Designing a minibinder for the heme-degrading monooxygenase HmoA

The target is HmoA from Bosea sp. OK403, or possibly one domain of it: MIVTVLRSRLKPGVQDEYGPAAQRMSERARTMPGYVSHKGFVADDGERVTIVEFETEEALNQWRVDIEHREAKKRGFENFYSEFKYQICSVIRARAWLAKAPPGKAG

The starting binder is: QPPADPFRIFKLLQEAGISVEELKKAVLEETGESGEEAVDRLADRMDRPGAFNGKTPEDRAISALANRLAAIVERLARERQ

Backbone model:
Amino acid sequence: MIVTVLRSRLKPGVQDEYGPAAQRMSERARTMPGYVSHKGFVADDGERVTIVEFETEEALNQWRVDIEHREAKKRGFENFYSEFKYQICSVIRARAWLAKAPPGKAG
Amino acid sequence: QPPADPFRIFKLLQEAGISVEELKKAVLEETGESGEEAVDRLADRMDRPGAFNGKTPEDRAISALANRLAAIVERLARERQ
Repeated sequence: MIVTVLRSRLKPGVQDEYGPAAQRMSERARTMPGYVSHKGFVADDGERVTIVEFETEEALNQWRVDIEHREAKKRGFENFYSEFKYQICSVIRARAWLAKAPPGKAG
Repeated sequence: QPPADPFRIFKLLQEAGISVEELKKAVLEETGESGEEAVDRLADRMDRPGAFNGKTPEDRAISALANRLAAIVERLARERQ
């Protein structure tokens, strides 16, 4: 399992263009062999995090060199991002848990 | 004369329907070098900001690597036709 973490901030005024571009890349990532997941988050201070998971480094590398993805990355660097940090991580250990349906009422 | 786009080799592979794994195998067989490391070095540069213009020592090394791979990529693409 390989996890990529992209942390970024956007330039002012690009949100309307960025959202659809990011969605197209999420949709493309889903078509790649070995795809596991793609999810974006926005922190309270405006920092964005995108987490993308692939089964193997081989699968990730196919995504990294994909031509549509390359063009999107270039556009991001040129037009969208004011800050950017990218990490490729192997999963050393993983645990998953879902709570059983407790009463759904707050207090 | 400005250097060719070093990443054009991946466009050639994609257009010809050739996988990155096929390229890695060919690199190892023909040069004895790790195709995985070669692909990772090019992909790593694609993951970073800054226009590729070949002016830094690192970008010159990337261009040299891509040029060494270009003959292999072009042969694989011709053989696929």

All structures and binding effects here are computed, not measured.

1. Q: What does Phe10→Arg do in the binder's first helix? A: It is strongly disfavored by the calculation. Phe10 rests against target Val65, whereas the arginine design cannot be placed on the target with confidence. A charged side chain is probably a poor partner for this nonpolar spot. The starting binder remains the current lead.

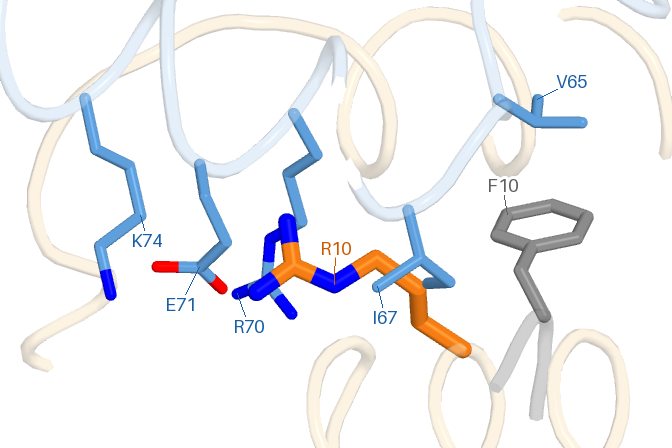
Phe10→Arg is overlaid on the earlier pose near target Val65, Ile67 and Arg70, with the old side chain gray, the new one orange and target residues blue. Only one of the repeated predictions is pictured each time, with dashes for its possible hydrogen bonds; a bond that most other predictions lack is treated as absent in the text.

2. Q: How does the binder fare with Lys11→Ser in helix 1 and Glu36→Lys in helix 3? A: The pair is predicted to be beneficial. Ser11 keeps the lysine's contact with target Ile67. Glu36 sits near the like charge of target Glu57, and Lys36 forms a salt bridge there instead, although binder Ala43 loosens from target Arg64. Turning repulsion into attraction plausibly helps, but neither substitution is tested alone. This design becomes the current lead.

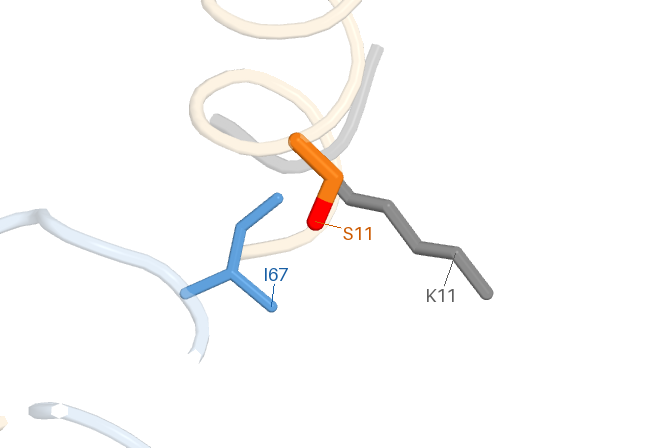
Lys11→Ser is shown beside target Ile67.

3. Q: What follows from Asp5→Glu in the opening loop, Val20→Phe in helix 2 and Asp44→Tyr in helix 3? A: The calculation strongly disfavors the set, and no reliable pose emerges. In the current lead, Asp5 pairs with target Arg70, Val20 touches target Gln62 and hydrogen-bonds to it through the backbone, and Asp44 pairs with target Arg64. Tyrosine cannot keep that last salt bridge and phenylalanine may be too bulky, but the effects cannot be separated.

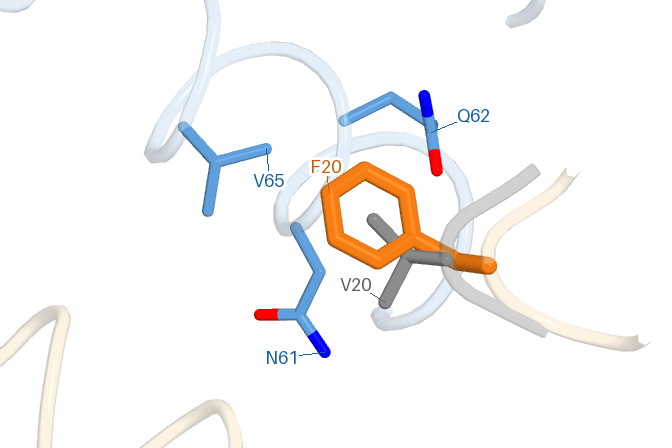
Val20→Phe is overlaid on the earlier pose near target Asn61, Gln62 and Val65.

4. Q: What is the effect of Phe7→Tyr in helix 1? A: It is predicted to be deleterious. Phe7 lies against target Arg70, and with tyrosine the binder's placement becomes uncertain. The contacts do not explain why one added hydroxyl matters, and Phe7 stays for now.

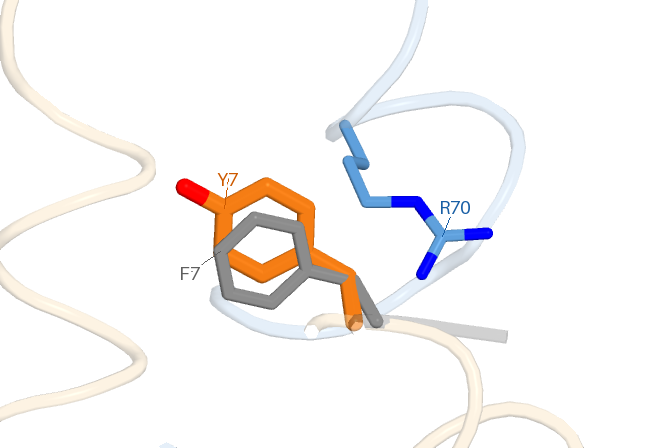
Phe7→Tyr is shown beside target Arg70.

5. Q: What happens with Ala43→Ile in helix 3? A: This substitution is favored by the calculation. Alanine only grazes target Arg64 and Val65, while isoleucine settles against both and reaches target Asn61. Binder Val20 also gains contact with Val65, though binder Asp47 leaves target Tyr86. The larger nonpolar side chain probably fills space that alanine leaves empty. Ile43 joins the current lead.

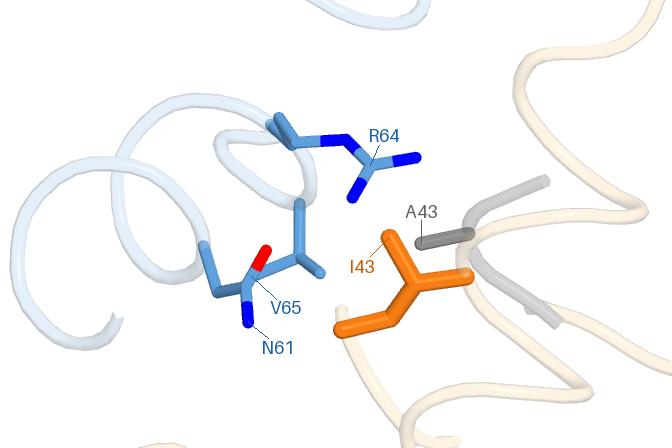
Ala43→Ile is shown with target Asn61, Arg64 and Val65.

6. Q: How do Gln14→Leu in helix 1 and Arg48→Glu in the loop after helix 3 fare together? A: They are predicted to be strongly deleterious, and the design has no dependable pose. Gln14 lies against target Asp66 and Ile67, hydrogen-bonding to the former and to the backbone of the latter. Arg48 merely brushes target Phe77. Leucine's side chain cannot form hydrogen bonds, which makes it the likelier cause, though the pair leaves this unproven.

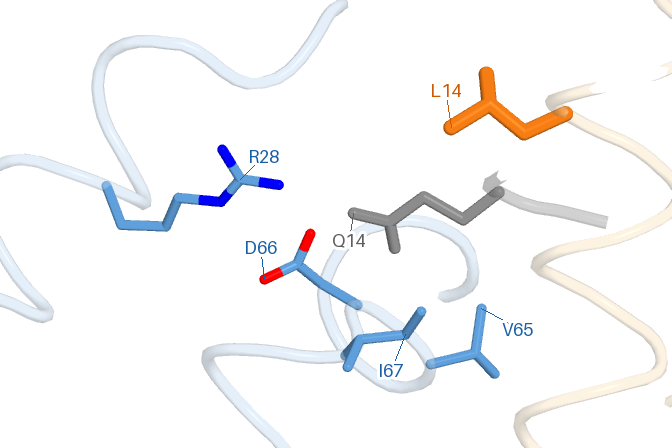
Gln14→Leu is shown with target Arg28, Val65, Asp66 and Ile67.

7. Q: What does Ser19→Thr do in the loop before helix 2? A: The calculation strongly disfavors it. Ser19 has only a marginal contact with target Gln62, yet the threonine design yields no trustworthy pose. That contact does not account for so large an effect, and the current lead keeps its serine.

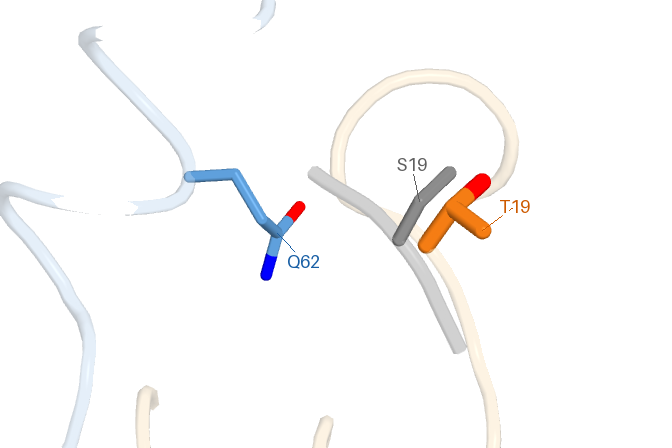
Ser19→Thr is overlaid on the earlier pose beside target Gln62.

8. Q: What comes of Phe7→Asp in helix 1? A: The prediction is that it is beneficial. The backbone hydrogen bond to target Arg70 persists, and the new carboxylate forms salt bridges with Arg70 and target Lys74. Binder Asp47 regains target Tyr86, while Ser11 loses its contact with target Ile67 and Gln14 its hydrogen bond to target Asp66. An acid seems to suit this positive patch better than either aromatic ring. The design becomes the current lead.

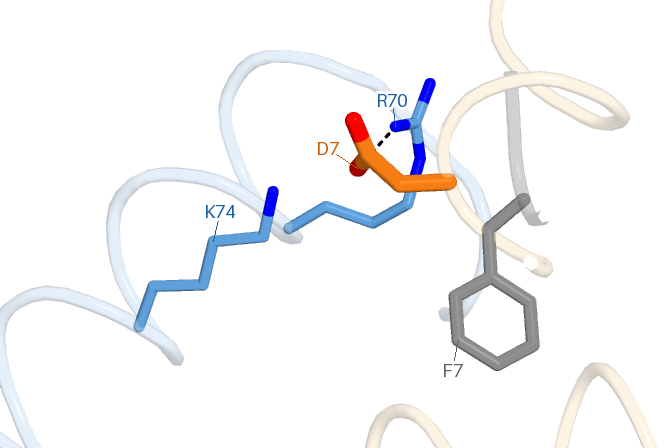
Phe7→Asp is shown with target Arg70 and Lys74.

9. Q: What results from Phe10→Tyr, Asp44→Asn and Arg48→His? A: The combination is strongly disfavored by the calculation. Tyr10 still meets target Val65, but Asn44 offers target Arg64 a hydrogen bond in place of a salt bridge, and His48 makes no lasting contact. Binder Asp7 and Ser11 lose hydrogen bonds to target Arg70, and Ile43 parts from target Asn61. New packing by Asp7 and Val20 apparently does not compensate for the weaker polar network.

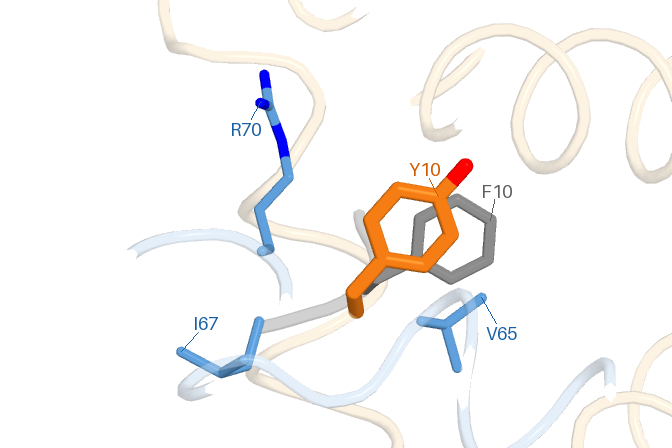
Phe10→Tyr is shown with target Val65, Ile67 and Arg70.

10. Q: How does the binder respond to Phe10→Lys, Ile43→Thr and, in the loop after helix 3, Pro49→Ala? A: A strongly deleterious effect is predicted, with no convincing pose. In the current lead, Phe10 and Ile43 both cover target Val65, and Pro49 rests on target Phe77. Each replacement is more polar or smaller, so lost nonpolar packing is a reasonable explanation, without singling out any substitution.

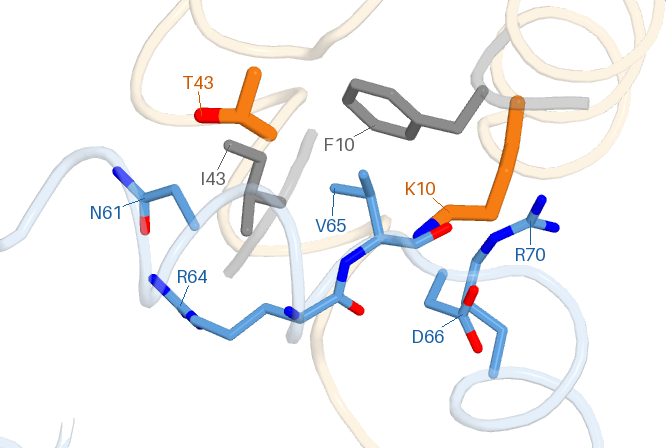
Ile43→Thr and Phe10→Lys are overlaid on the earlier pose near target Asn61, Arg64, Val65 and Arg70.

11. Q: What about Phe10→Met, Asp44→Asn and Arg48→Ile? A: This design is strongly disfavored by the calculation. Met10 keeps contact with target Val65, Ile48 reaches target Phe77 and Phe84, and binder Val20 and Pro49 gain contacts too. Asn44, however, again reduces the salt bridge with target Arg64 to a hydrogen bond. Extra packing may not replace that charge pair, although the loss of Phe10's ring could also matter.

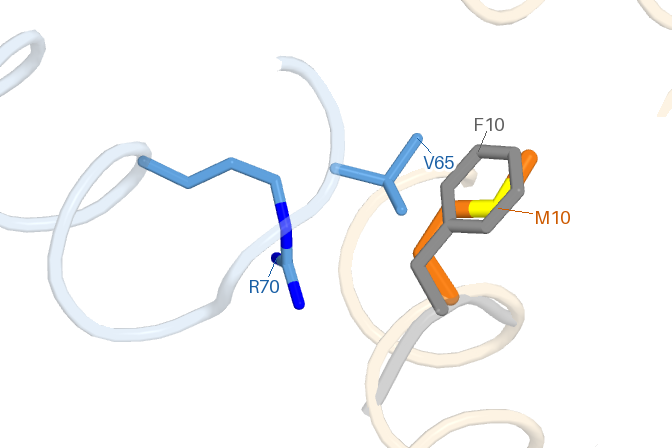
Phe10→Met is shown with target Val65 and Arg70.

12. Q: What do Glu21→Leu in helix 2, Met46→Leu in helix 3 and Asn67→Glu in helix 4 do together? A: They are predicted to be beneficial. Glu21 presses against the like-charged target Glu58, whereas Leu21 is uncharged and hardly reaches it. Leu46 preserves methionine's contacts with target Val65 and Arg70, and binder position 67 has no steady target contact either way. Relief of repulsion is a plausible reason, though it is not isolated. All three enter the current lead.

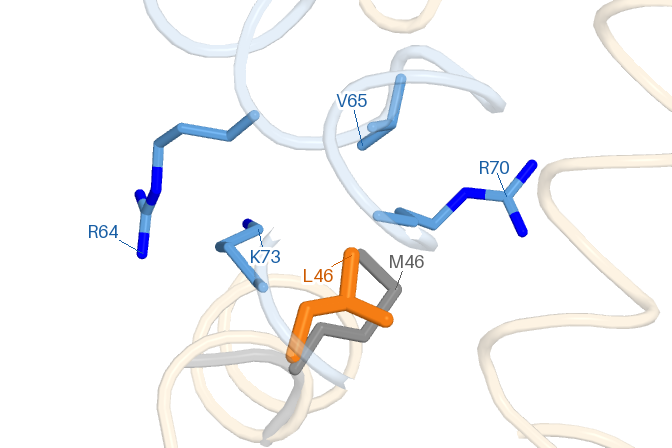
Met46→Leu is shown with target Arg64, Val65, Arg70 and Lys73.

13. Q: What does Arg48→Glu do on its own? A: It is predicted to be neutral and is not kept. Both side chains only skim target Phe77, so charge seems to matter little here. This points toward Gln14→Leu as the problem in design 6, although the current lead has changed since then.

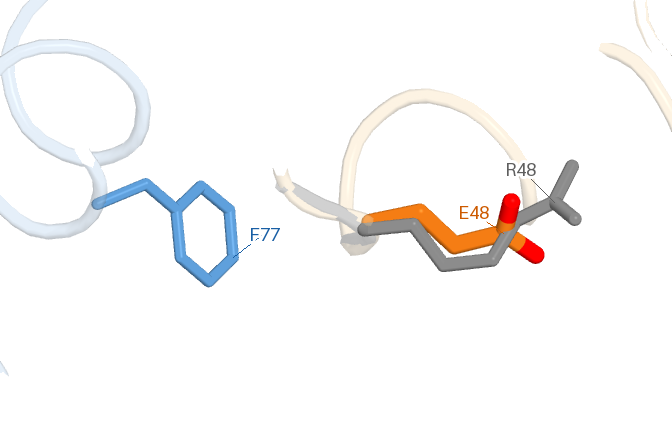
Arg48→Glu is shown beside target Phe77.

14. Q: How do Leu13→Ala, Lys25→Ala and Asp59→Glu, in helices 1, 2 and 4, affect the design? A: The calculation disfavors them. None of these positions holds a steady target contact before or after, and binder Lys36 even regains its salt bridge with target Glu57. The interface does not explain the result, so the cause may lie within the binder's own fold.

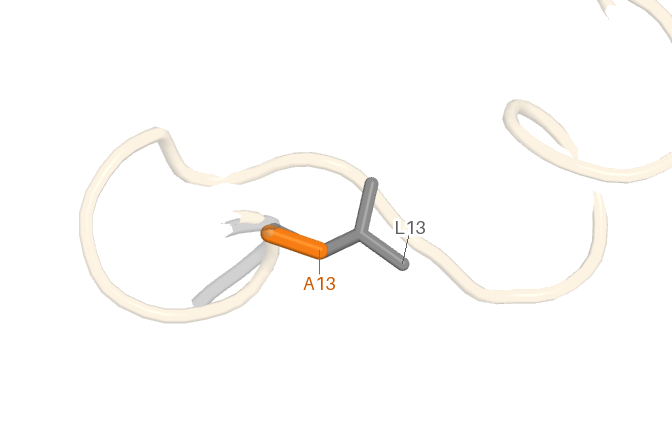
Leu13→Ala is shown with no target residue close enough to draw.

15. Q: What is the effect of Ala4→Pro in the opening loop? A: The calculation finds essentially no change. Proline restricts the backbone, but neither residue engages the target in a lasting way. The current lead retains Ala4.

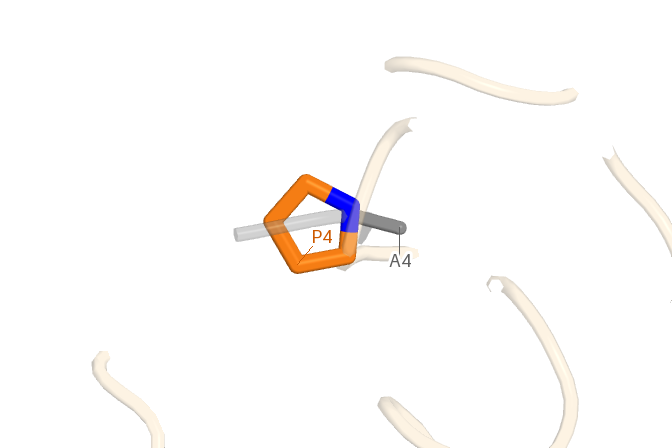
Ala4→Pro is shown with no target residue nearby.

16. Q: What happens with Ser11→Glu and Arg48→Tyr? A: Together they are predicted to be strongly deleterious. Ser11 hydrogen-bonds to target Arg70, but Glu11 only grazes Arg70 and target Ile67, and binder Asp7 loses its backbone hydrogen bond to Arg70. Tyr48 settles on target Phe77, and binder Pro49 gains contacts with target Lys73 and Lys74. The bonds to Arg70 may be worth more than this added packing, though either substitution could be responsible.

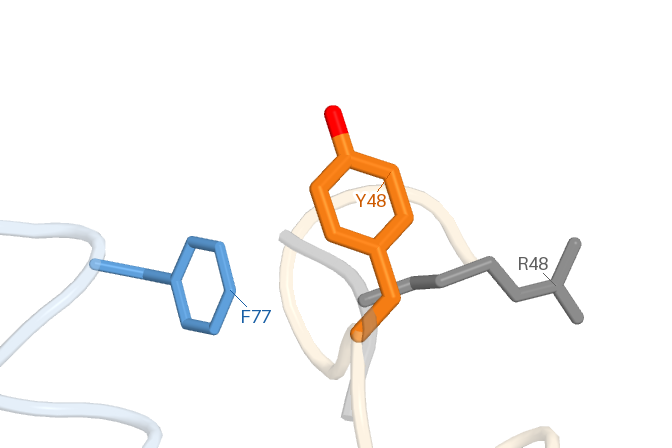
Arg48→Tyr is shown beside target Phe77.

17. Q: How does Lys25→Ala fare alone? A: Its predicted effect is neutral, and it is not carried forward. Neither side chain has a steady target contact. The setback in design 14 therefore more likely involves Leu13→Ala, Asp59→Glu or the combination.

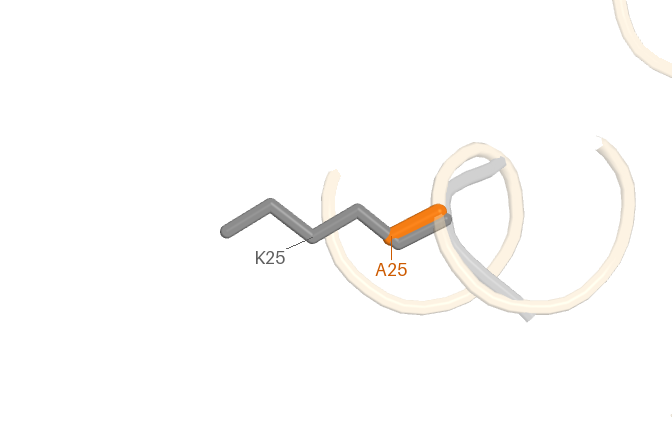
Lys25→Ala is shown with no target residue in range.

18. Q: What follows from Thr31→Ala in helix 2 and Leu65→Ile in helix 4? A: The pair is neither favored nor disfavored by the calculation. Both binder positions lack stable target contacts before and after, and the current lead stays as it is.

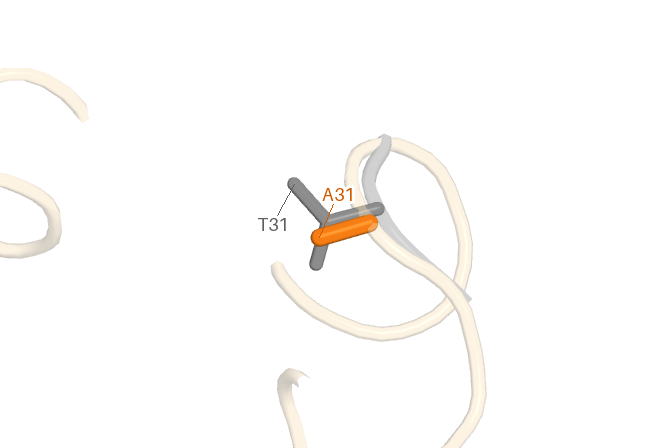
Thr31→Ala is shown with no target residue close by.

19. Q: What does Ser19→Thr do in the current lead? A: Here it is predicted to be neutral and is not adopted. Threonine, like serine, just brushes target Gln62. The same substitution is strongly disfavored in design 7, so its effect may depend on the rest of the binder, or reflect uncertainty in the prediction.

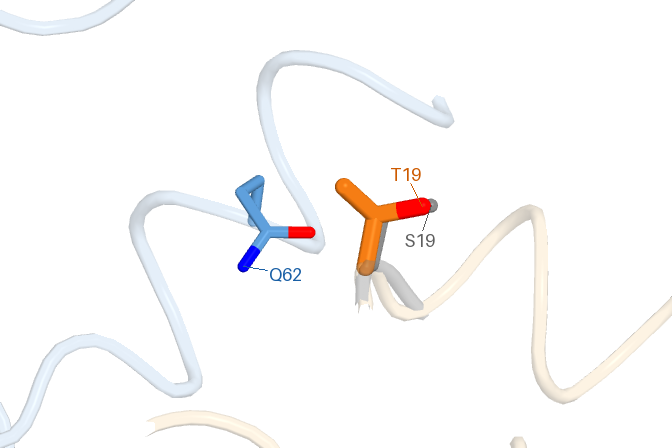
Ser19→Thr is shown beside target Gln62.

The best design overall is design 12, which carries Phe7→Asp, Lys11→Ser, Glu21→Leu, Glu36→Lys, Ala43→Ile, Met46→Leu and Asn67→Glu. The calculation strongly favors it over the starting binder and models its interface with confidence.

Its sequence is: QPPADPDRIFSLLQEAGISVLELKKAVLEETGESGKEAVDRLIDRLDRPGAFNGKTPEDRAISALAERLAAIVERLARERQ

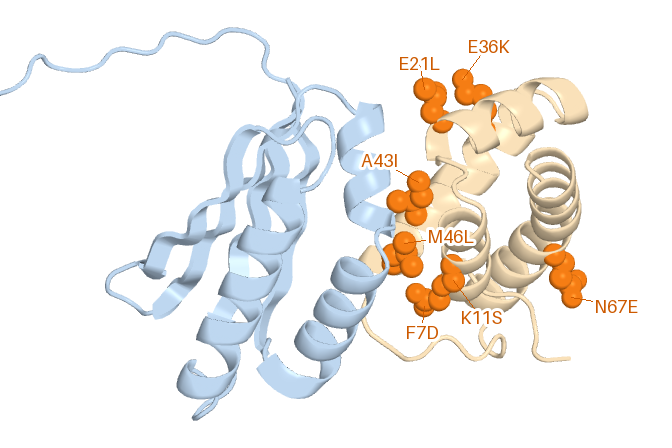
The final complex is shown with the target pale blue, the binder pale orange and side chains that differ from the start as orange spheres.

What does HmoA want from a binder? The predictions favor nonpolar side chains around target Val65, supplied by binder Phe10, Val20, Ile43 and Leu46, with Pro49 resting on target Phe77. They also favor acids facing the target's basic residues: Asp7 for Arg70 and Lys74, Asp44 for Arg64, and Asp47 for Arg64 and Lys73. Hydrogen bonds complete the modelled interface, from Ser11 to target Arg70 and from Gln14 to the backbone of target Ile67. Ile43 and Asp7 have the clearest support, since each is favored as a single substitution.

The predictions argue against a positive charge at binder position 10. With less certainty, because these substitutions come in groups, they favor keeping Ser11, Gln14 and Asp44 and avoiding acids opposite target Glu57 and Glu58. Extra packing at binder position 48 brings no predicted gain in designs that also give up polar bonds to target Arg64 or Arg70.